# Design review: an antibody Fv against a DUF904 protein

The target was a DUF904 domain-containing protein from Campylobacterales, possibly a single domain of it. The site was a mostly helical surface mixing hydrophobic, polar and charged side chains.

Target sequence: MSETMINNQEKIAKINKKIEELLVQYRLKHDELELSTEEWDIGEIQEDLSNYTKEINKLKREIHNLKSVA

Starting Fv: VH: QVQLQESGPGLVKPSETLSLTCTVSGFKISIIDWHWVRQAPGKGLEWLGVISPLDGTQYNTPFTSRLTISVDTSKNQFSLKLSSVTAADTAVYYCARGLGLLIEHWGQGTLVTVSS VL: EIVLTQSPDFQSVTPKEKVTITCRASQSVSDRLHWYQQKPDQSPKLLIKHASTLVSGIPSRFSGSGSGTDFTLTINSLEAEDAATYYCQQSYSLPATFGQGTKLEIK

The two are predicted to dock like this:
Amino acid sequence: MSETMINNQEKIAKINKKIEELLVQYRLKHDELELSTEEWDIGEIQEDLSNYTKEINKLKREIHNLKSVA
Amino acid sequence: QVQLQESGPGLVKPSETLSLTCTVSGFKISIIDWHWVRQAPGKGLEWLGVISPLDGTQYNTPFTSRLTISVDTSKNQFSLKLSSVTAADTAVYYCARGLGLLIEHWGQGTLVTVSS
Amino acid sequence: EIVLTQSPDFQSVTPKEKVTITCRASQSVSDRLHWYQQKPDQSPKLLIKHASTLVSGIPSRFSGSGSGTDFTLTINSLEAEDAATYYCQQSYSLPATFGQGTKLEIK
């Protein structure tokens, strides 16, 4: 296994851990939506959910790129 | 609260395409998971598929060749197209909001009858 | 595909009685088992998520228990408005699946 492949596997593992952390936050934020009754709270929750989704997808693309180099 | 409303023709001829739209209000559709579920008269619930910003589109196995779920973010709508319908596709069709495969909020449903 | 089998299919009950409905999964679904109520001519409504978590706004007479393959929905003191069909649903793996339903009627 090349040094580049080993380094990419380590990077992928760290990125996967970050994705797991973001998924936990995404689920918690979704639960807040069920409790929210005011329009400004719903707007803030939607913004947070959007940011989590964008970051998770960005990290998934980074993993894809790292696997493509190998 | 998120509100969902199904719309579309209530009658579809055999062999044609069933087309339904779910209009979502109170929440942006591009950031969460959206489902279609149906229920034949007097029968149980059948999951059709989901569209997810994180995992893309997933369909129940019997429908993979006939079913398309899509999103129009500019109208805050998502849609179902089911091709080549038969009488067996007569059902109440529900759109729904979910978290993953957990289905949390359901539209009121719309009956679609497949008949000549 | 994970098959969910509910028991009983039908139950006729007197108000104020305790009602128990079971759902058995063909393989483990962990705590990813949810309960819905569907009254005649209405859409389903989520009652219990993740086996035992009561959804906000649902009366406390409803409760859920279990994990893995065996799950129970309990209505502690049946009210007339609880006449409905009840479904379990698993969110553990694709495809999402529902139990066949349990219809409760009032005597």

HC and LC mark the binder's heavy and light chains, each numbered sequentially, and residues without a chain label belong to the target. All structures and binding effects described here were predicted by computation, and none was measured.

## Trial 1

Phenylalanine in place of HC Leu54 was predicted to boost binding, and the variant became the parent, the best design so far. In CDR-H2, leucine had rested against Tyr26, Thr53 and Ile56. The ring kept those contacts and reached Leu23, probably filling this hydrophobic patch better. A backbone hydrogen bond to Lys60 was lost, and Glu34 exchanged its partners HC Arg97 and HC His105 for LC Lys49.

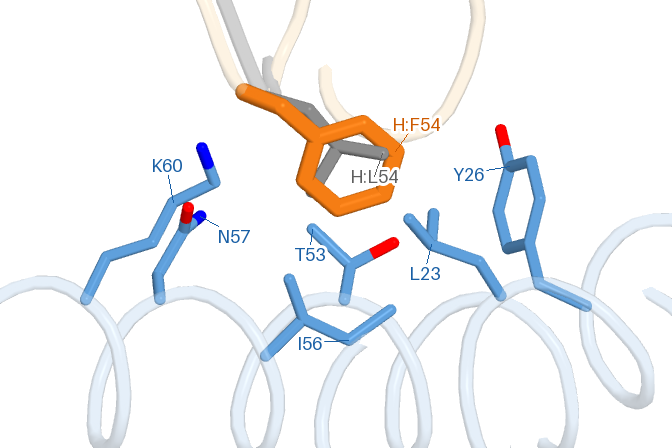
Phenylalanine (orange) in place of HC Leu54 (gray), with target residues including Leu23, Tyr26, Thr53 and Ile56 in blue. Only one of the repeated predictions is pictured each time, with dashes for its possible hydrogen bonds; only those that persist from model to model count as bonds in the text.

## Trial 2

Valine in place of HC Ile31, phenylalanine in place of HC Gly98 and arginine in place of LC Lys49 together ranked far lower. No reliable complex emerged. In the parent, the isoleucine lay against Gln46, Leu49 and Ser50, the glycine grazed His30, and the lysine paired with Asp31 and Glu34. Lost packing or crowding near His30 may have contributed.

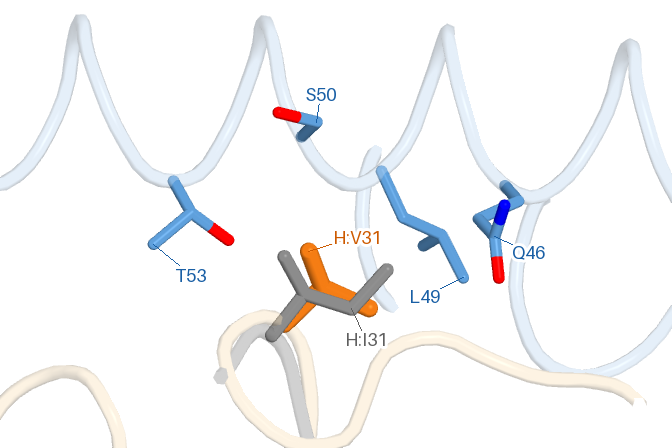
Valine in place of HC Ile31, near Gln46, Leu49 and Ser50.

## Trial 3

Asparagine in place of HC Phe27 left the ranking about level, so the parent stayed. The CDR-H1 ring had contacted Leu33, Ile42, Gln46 and Leu49, whereas asparagine only brushed Leu33 and Gln46. Either the ring contributed little, or Glu34's renewed bonds to HC Arg97 and HC His105 offset its loss.

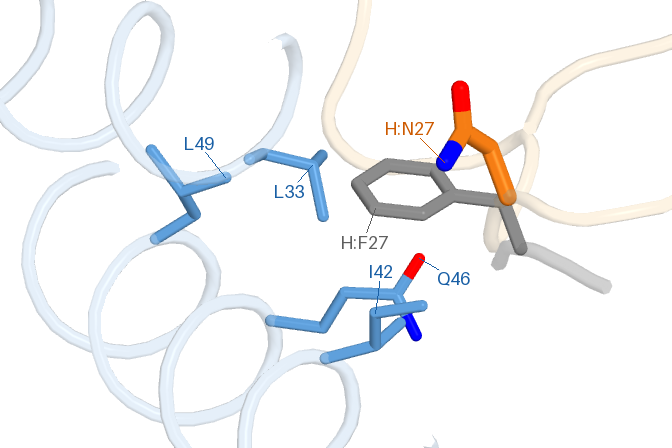
Asparagine in place of HC Phe27, near Leu33, Ile42, Gln46 and Leu49.

## Trial 4

With glutamate in place of HC Lys28 and asparagine in place of HC Pro53, the Fv was far less likely to bind, by the model. The original residues had made backbone hydrogen bonds to Gln46 and Asn57, respectively. The variant could not be placed with confidence, and this trial did not separate the mutations' effects.

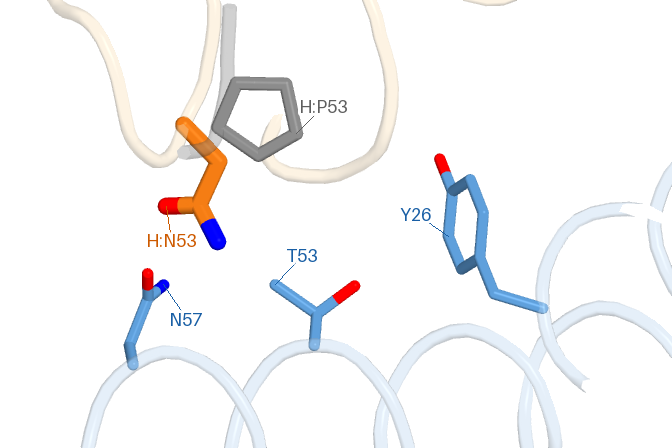
Asparagine in place of HC Pro53, overlaid on the parent's pose near Tyr26, Thr53 and Asn57.

## Trial 5

Leucine in place of HC Ile31, glutamine in place of HC Phe54 and alanine in place of HC Gly98 were predicted to diminish binding sharply. Polar glutamine would plausibly suit the patch around Leu23 and Ile56 poorly. However, the bound arrangement was uncertain, and altered branching near Leu49 or an added methyl near His30 could also have mattered.

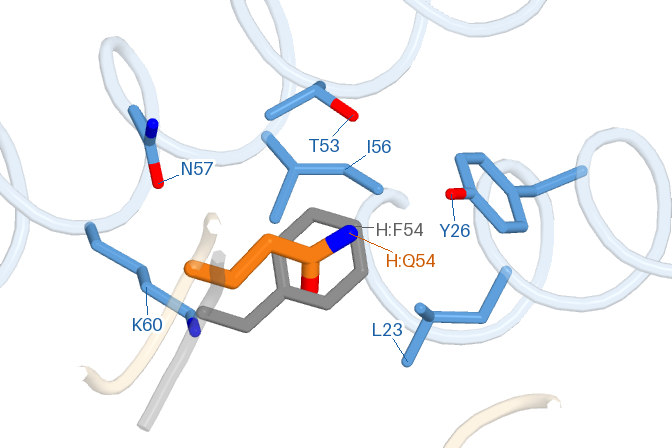
Glutamine in place of HC Phe54, near Leu23, Tyr26, Thr53 and Ile56.

## Trial 6

Threonine in place of both HC Ile31 and HC Glu104 ranked worse, with no dependable pose. The isoleucine had lain along Gln46, Leu49 and Ser50, while the glutamate had hydrogen-bonded to His30 close to the like-charged Asp31. Any relief of repulsion apparently failed to cover the cost of replacing these side chains.

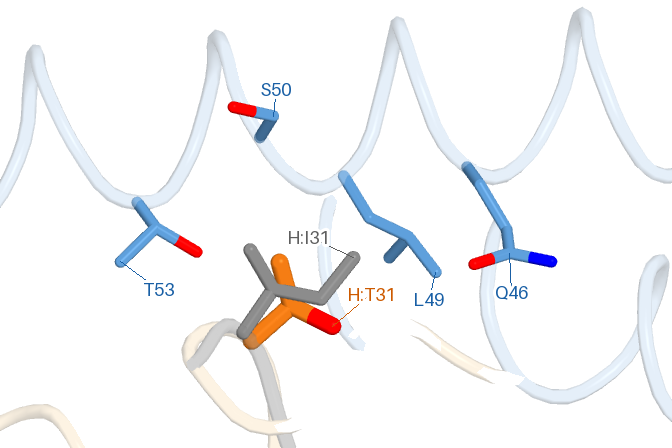
Threonine in place of HC Ile31, near Gln46, Leu49 and Ser50.

## Trial 7

Isoleucine in place of HC Phe27 ranked higher and was carried forward. It retained Leu33 and Gln46 but gave up Ile42 and Leu49, again suggesting that the ring was dispensable. HC Arg97 released His30 and took over the Glu34 salt bridge from LC Lys49. These contacts did not clearly explain the gain.

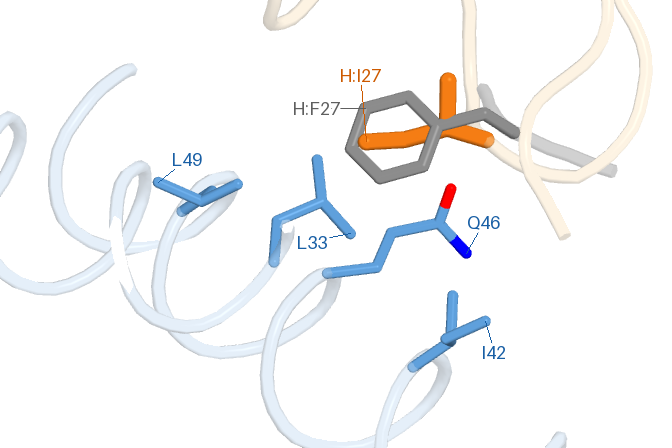
Isoleucine in place of HC Phe27, near Leu33, Ile42, Gln46 and Leu49.

## Trial 8

Asparagine in place of HC Pro53, this time alone, was predicted to bind far worse. No trustworthy pose remained. Proline restricts the backbone, so it may have held CDR-H2 in shape for its hydrogen bond to Asn57 and for the packing of neighboring HC Phe54.

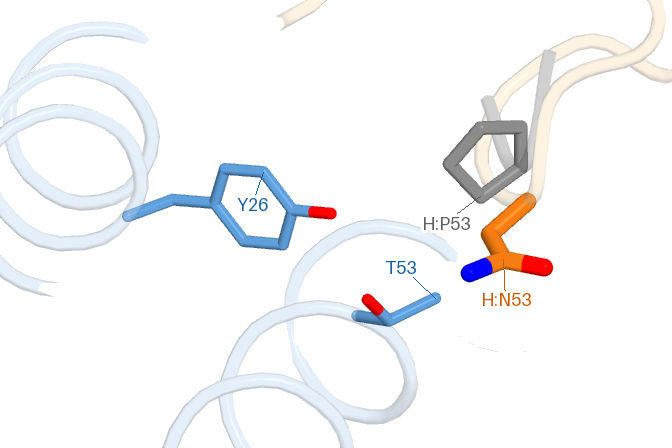
Asparagine in place of HC Pro53, near Tyr26 and Thr53.

## Trial 9

Serine in place of HC Lys28, with lysine in place of HC His105, ranked much lower. In the parent, HC Lys28 had met Gln46 through packing and a backbone hydrogen bond, and the histidine had hydrogen-bonded to Glu34. A lysine might seem suited to Glu34, but the variant's placement was too uncertain to explain the drop.

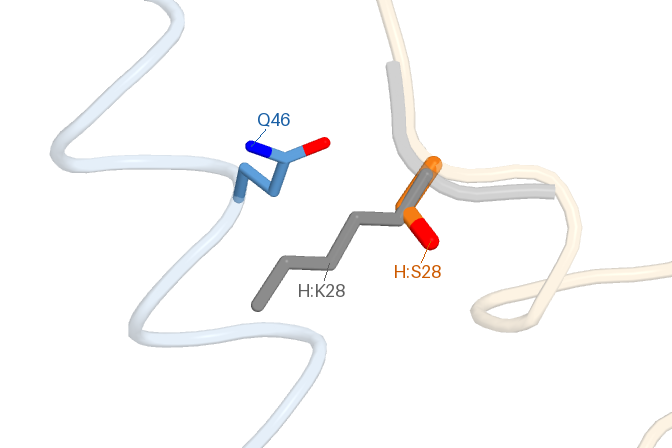
Serine in place of HC Lys28, overlaid on the parent's pose beside Gln46.

## Trial 10

Leucine in place of HC Ile32 and glutamate in place of HC Gly100 were predicted to boost binding, and both entered the parent. The CDR-H3 glycine had made no steady contact, whereas glutamate formed a salt bridge with Arg27. Leucine, like the isoleucine before it, touched the target only lightly. HC Glu104 also lost its unfavorable proximity to Asp31. The new charge pair was a plausible cause, although neither mutation was tested alone.

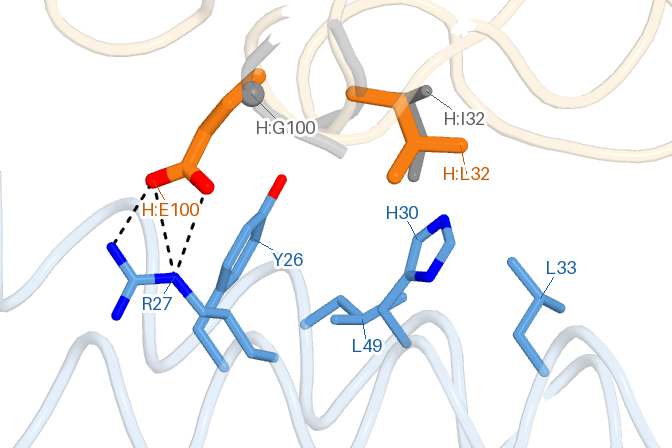
Leucine in place of HC Ile32 and glutamate in place of HC Gly100, near Tyr26, Arg27 and His30.

## Trial 11

Arginine in place of HC Lys28 and glycine in place of HC Leu99 ranked far worse. Arginine kept the backbone bond to Gln46 and added a salt bridge with Glu47. Glycine, however, merely skimmed His30, where leucine had nestled against Tyr26, Arg27 and His30. That lost packing probably outweighed the added charge pair.

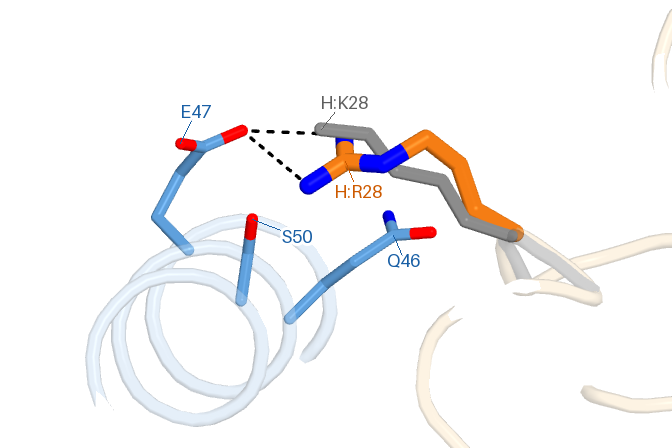
Arginine in place of HC Lys28, near Gln46, Glu47 and Ser50.

## Trial 12

Leucine in place of HC Arg97 and arginine in place of LC Ser56 made binding much less likely, by the model. Leucine could not reproduce the salt bridge to Glu34, while the serine had only grazed Leu35. The missing bridge was a reasonable suspect, but there was no reliable structure to check it against.

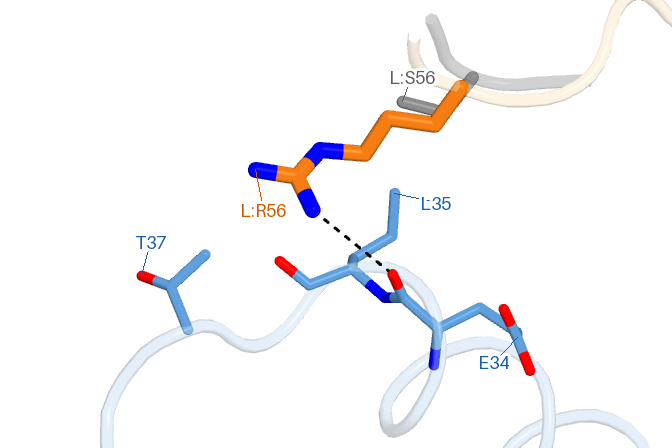
Arginine in place of LC Ser56, near Glu34, Leu35 and Thr37.

## Trial 13

With glycine in place of HC Lys28 and aspartate in place of HC Leu99, the Fv was predicted to bind far worse. Its position on the target was unresolved. Short, charged aspartate was probably a poor substitute for leucine against Tyr26, Arg27 and His30, and glycine may have loosened the backbone that bonded to Gln46.

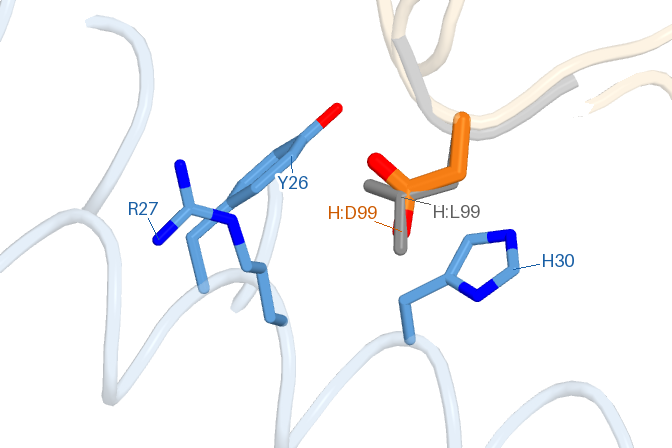
Aspartate in place of HC Leu99, overlaid on the parent's pose near Tyr26, Arg27 and His30.

## Trial 14

Glycine in place of HC Ile27, glutamine in place of HC Asp55 and tyrosine in place of LC Ser56 ranked better, and all were kept. The CDR-L2 tyrosine settled against Thr37 in a target loop, while glycine shed most of the isoleucine's packing and glutamine lost the Lys60 salt bridge. Elsewhere, HC Lys28 paired with Glu47, HC Leu32 lay against Tyr26 and took over the backbone bond to it from HC Ile31, and LC Lys49 left Asp31. The gains apparently outweighed the losses, though no single mutation could be credited.

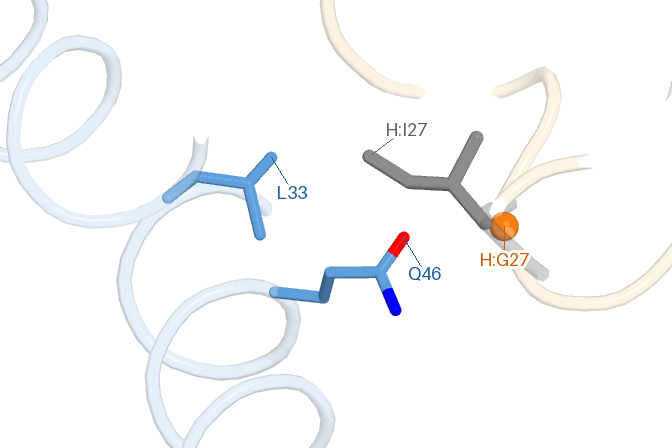
Glycine in place of HC Ile27, near Leu33 and Gln46.

## Trial 15

Phenylalanine in place of HC Leu99 was predicted to diminish binding. The ring still met Tyr26, Arg27 and His30, but HC Leu32 lost its hold on Tyr26 and His30. The extra bulk may have displaced that neighbor, and new contacts from HC Phe54 to Asn57 and Lys60 did not compensate.

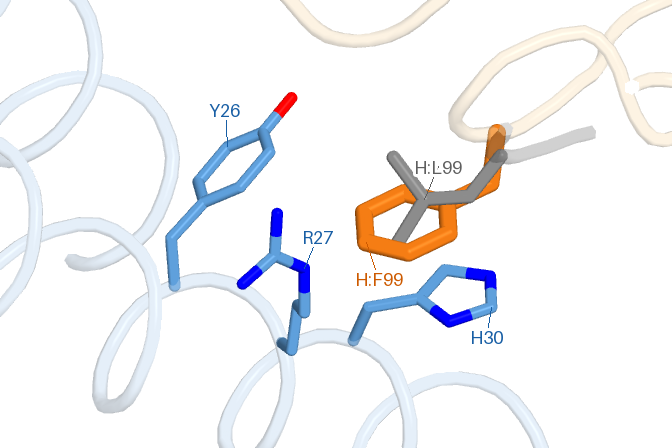
Phenylalanine in place of HC Leu99, near Tyr26, Arg27 and His30.

## The best design and what the predictions favored

The trial 14 variant was the best overall, ranking far higher than the start with a confidently predicted interface. It carried Gly27, Leu32, Phe54, Gln55 and Glu100 on HC, and Tyr56 on LC.

Final Fv: VH: QVQLQESGPGLVKPSETLSLTCTVSGGKISILDWHWVRQAPGKGLEWLGVISPFQGTQYNTPFTSRLTISVDTSKNQFSLKLSSVTAADTAVYYCARGLELLIEHWGQGTLVTVSS VL: EIVLTQSPDFQSVTPKEKVTITCRASQSVSDRLHWYQQKPDQSPKLLIKHASTLVYGIPSRFSGSGSGTDFTLTINSLEAEDAATYYCQQSYSLPATFGQGTKLEIK

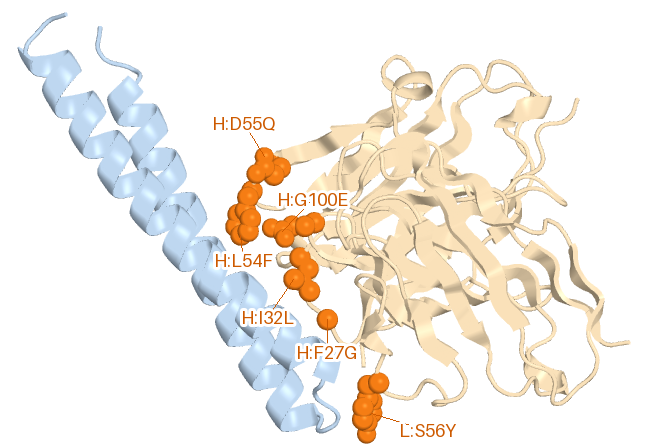
The final complex, with the target pale blue, the binder pale orange and side chains that differ from the start as orange spheres.

The predictions favored hydrophobic packing around Tyr26: phenylalanine at HC 54, reaching Leu23 and Ile56, proline at HC 53, and leucine at HC 99. They also favored keeping HC Ile31 against Leu49 and pairing charges, HC Glu100 with Arg27 and HC Arg97 with Glu34, though that evidence came from combined mutations. The same caution applied to HC Lys28 near Gln46, HC Leu32 on Tyr26, HC His105 on Glu34 and LC Tyr56 on Thr37. HC 27 needed no large side chain.

The clearest choices to avoid were asparagine at HC 53 and phenylalanine at HC 99. Every combination that replaced HC Lys28 or HC Ile31, or put glycine or aspartate at HC 99, also ranked lower.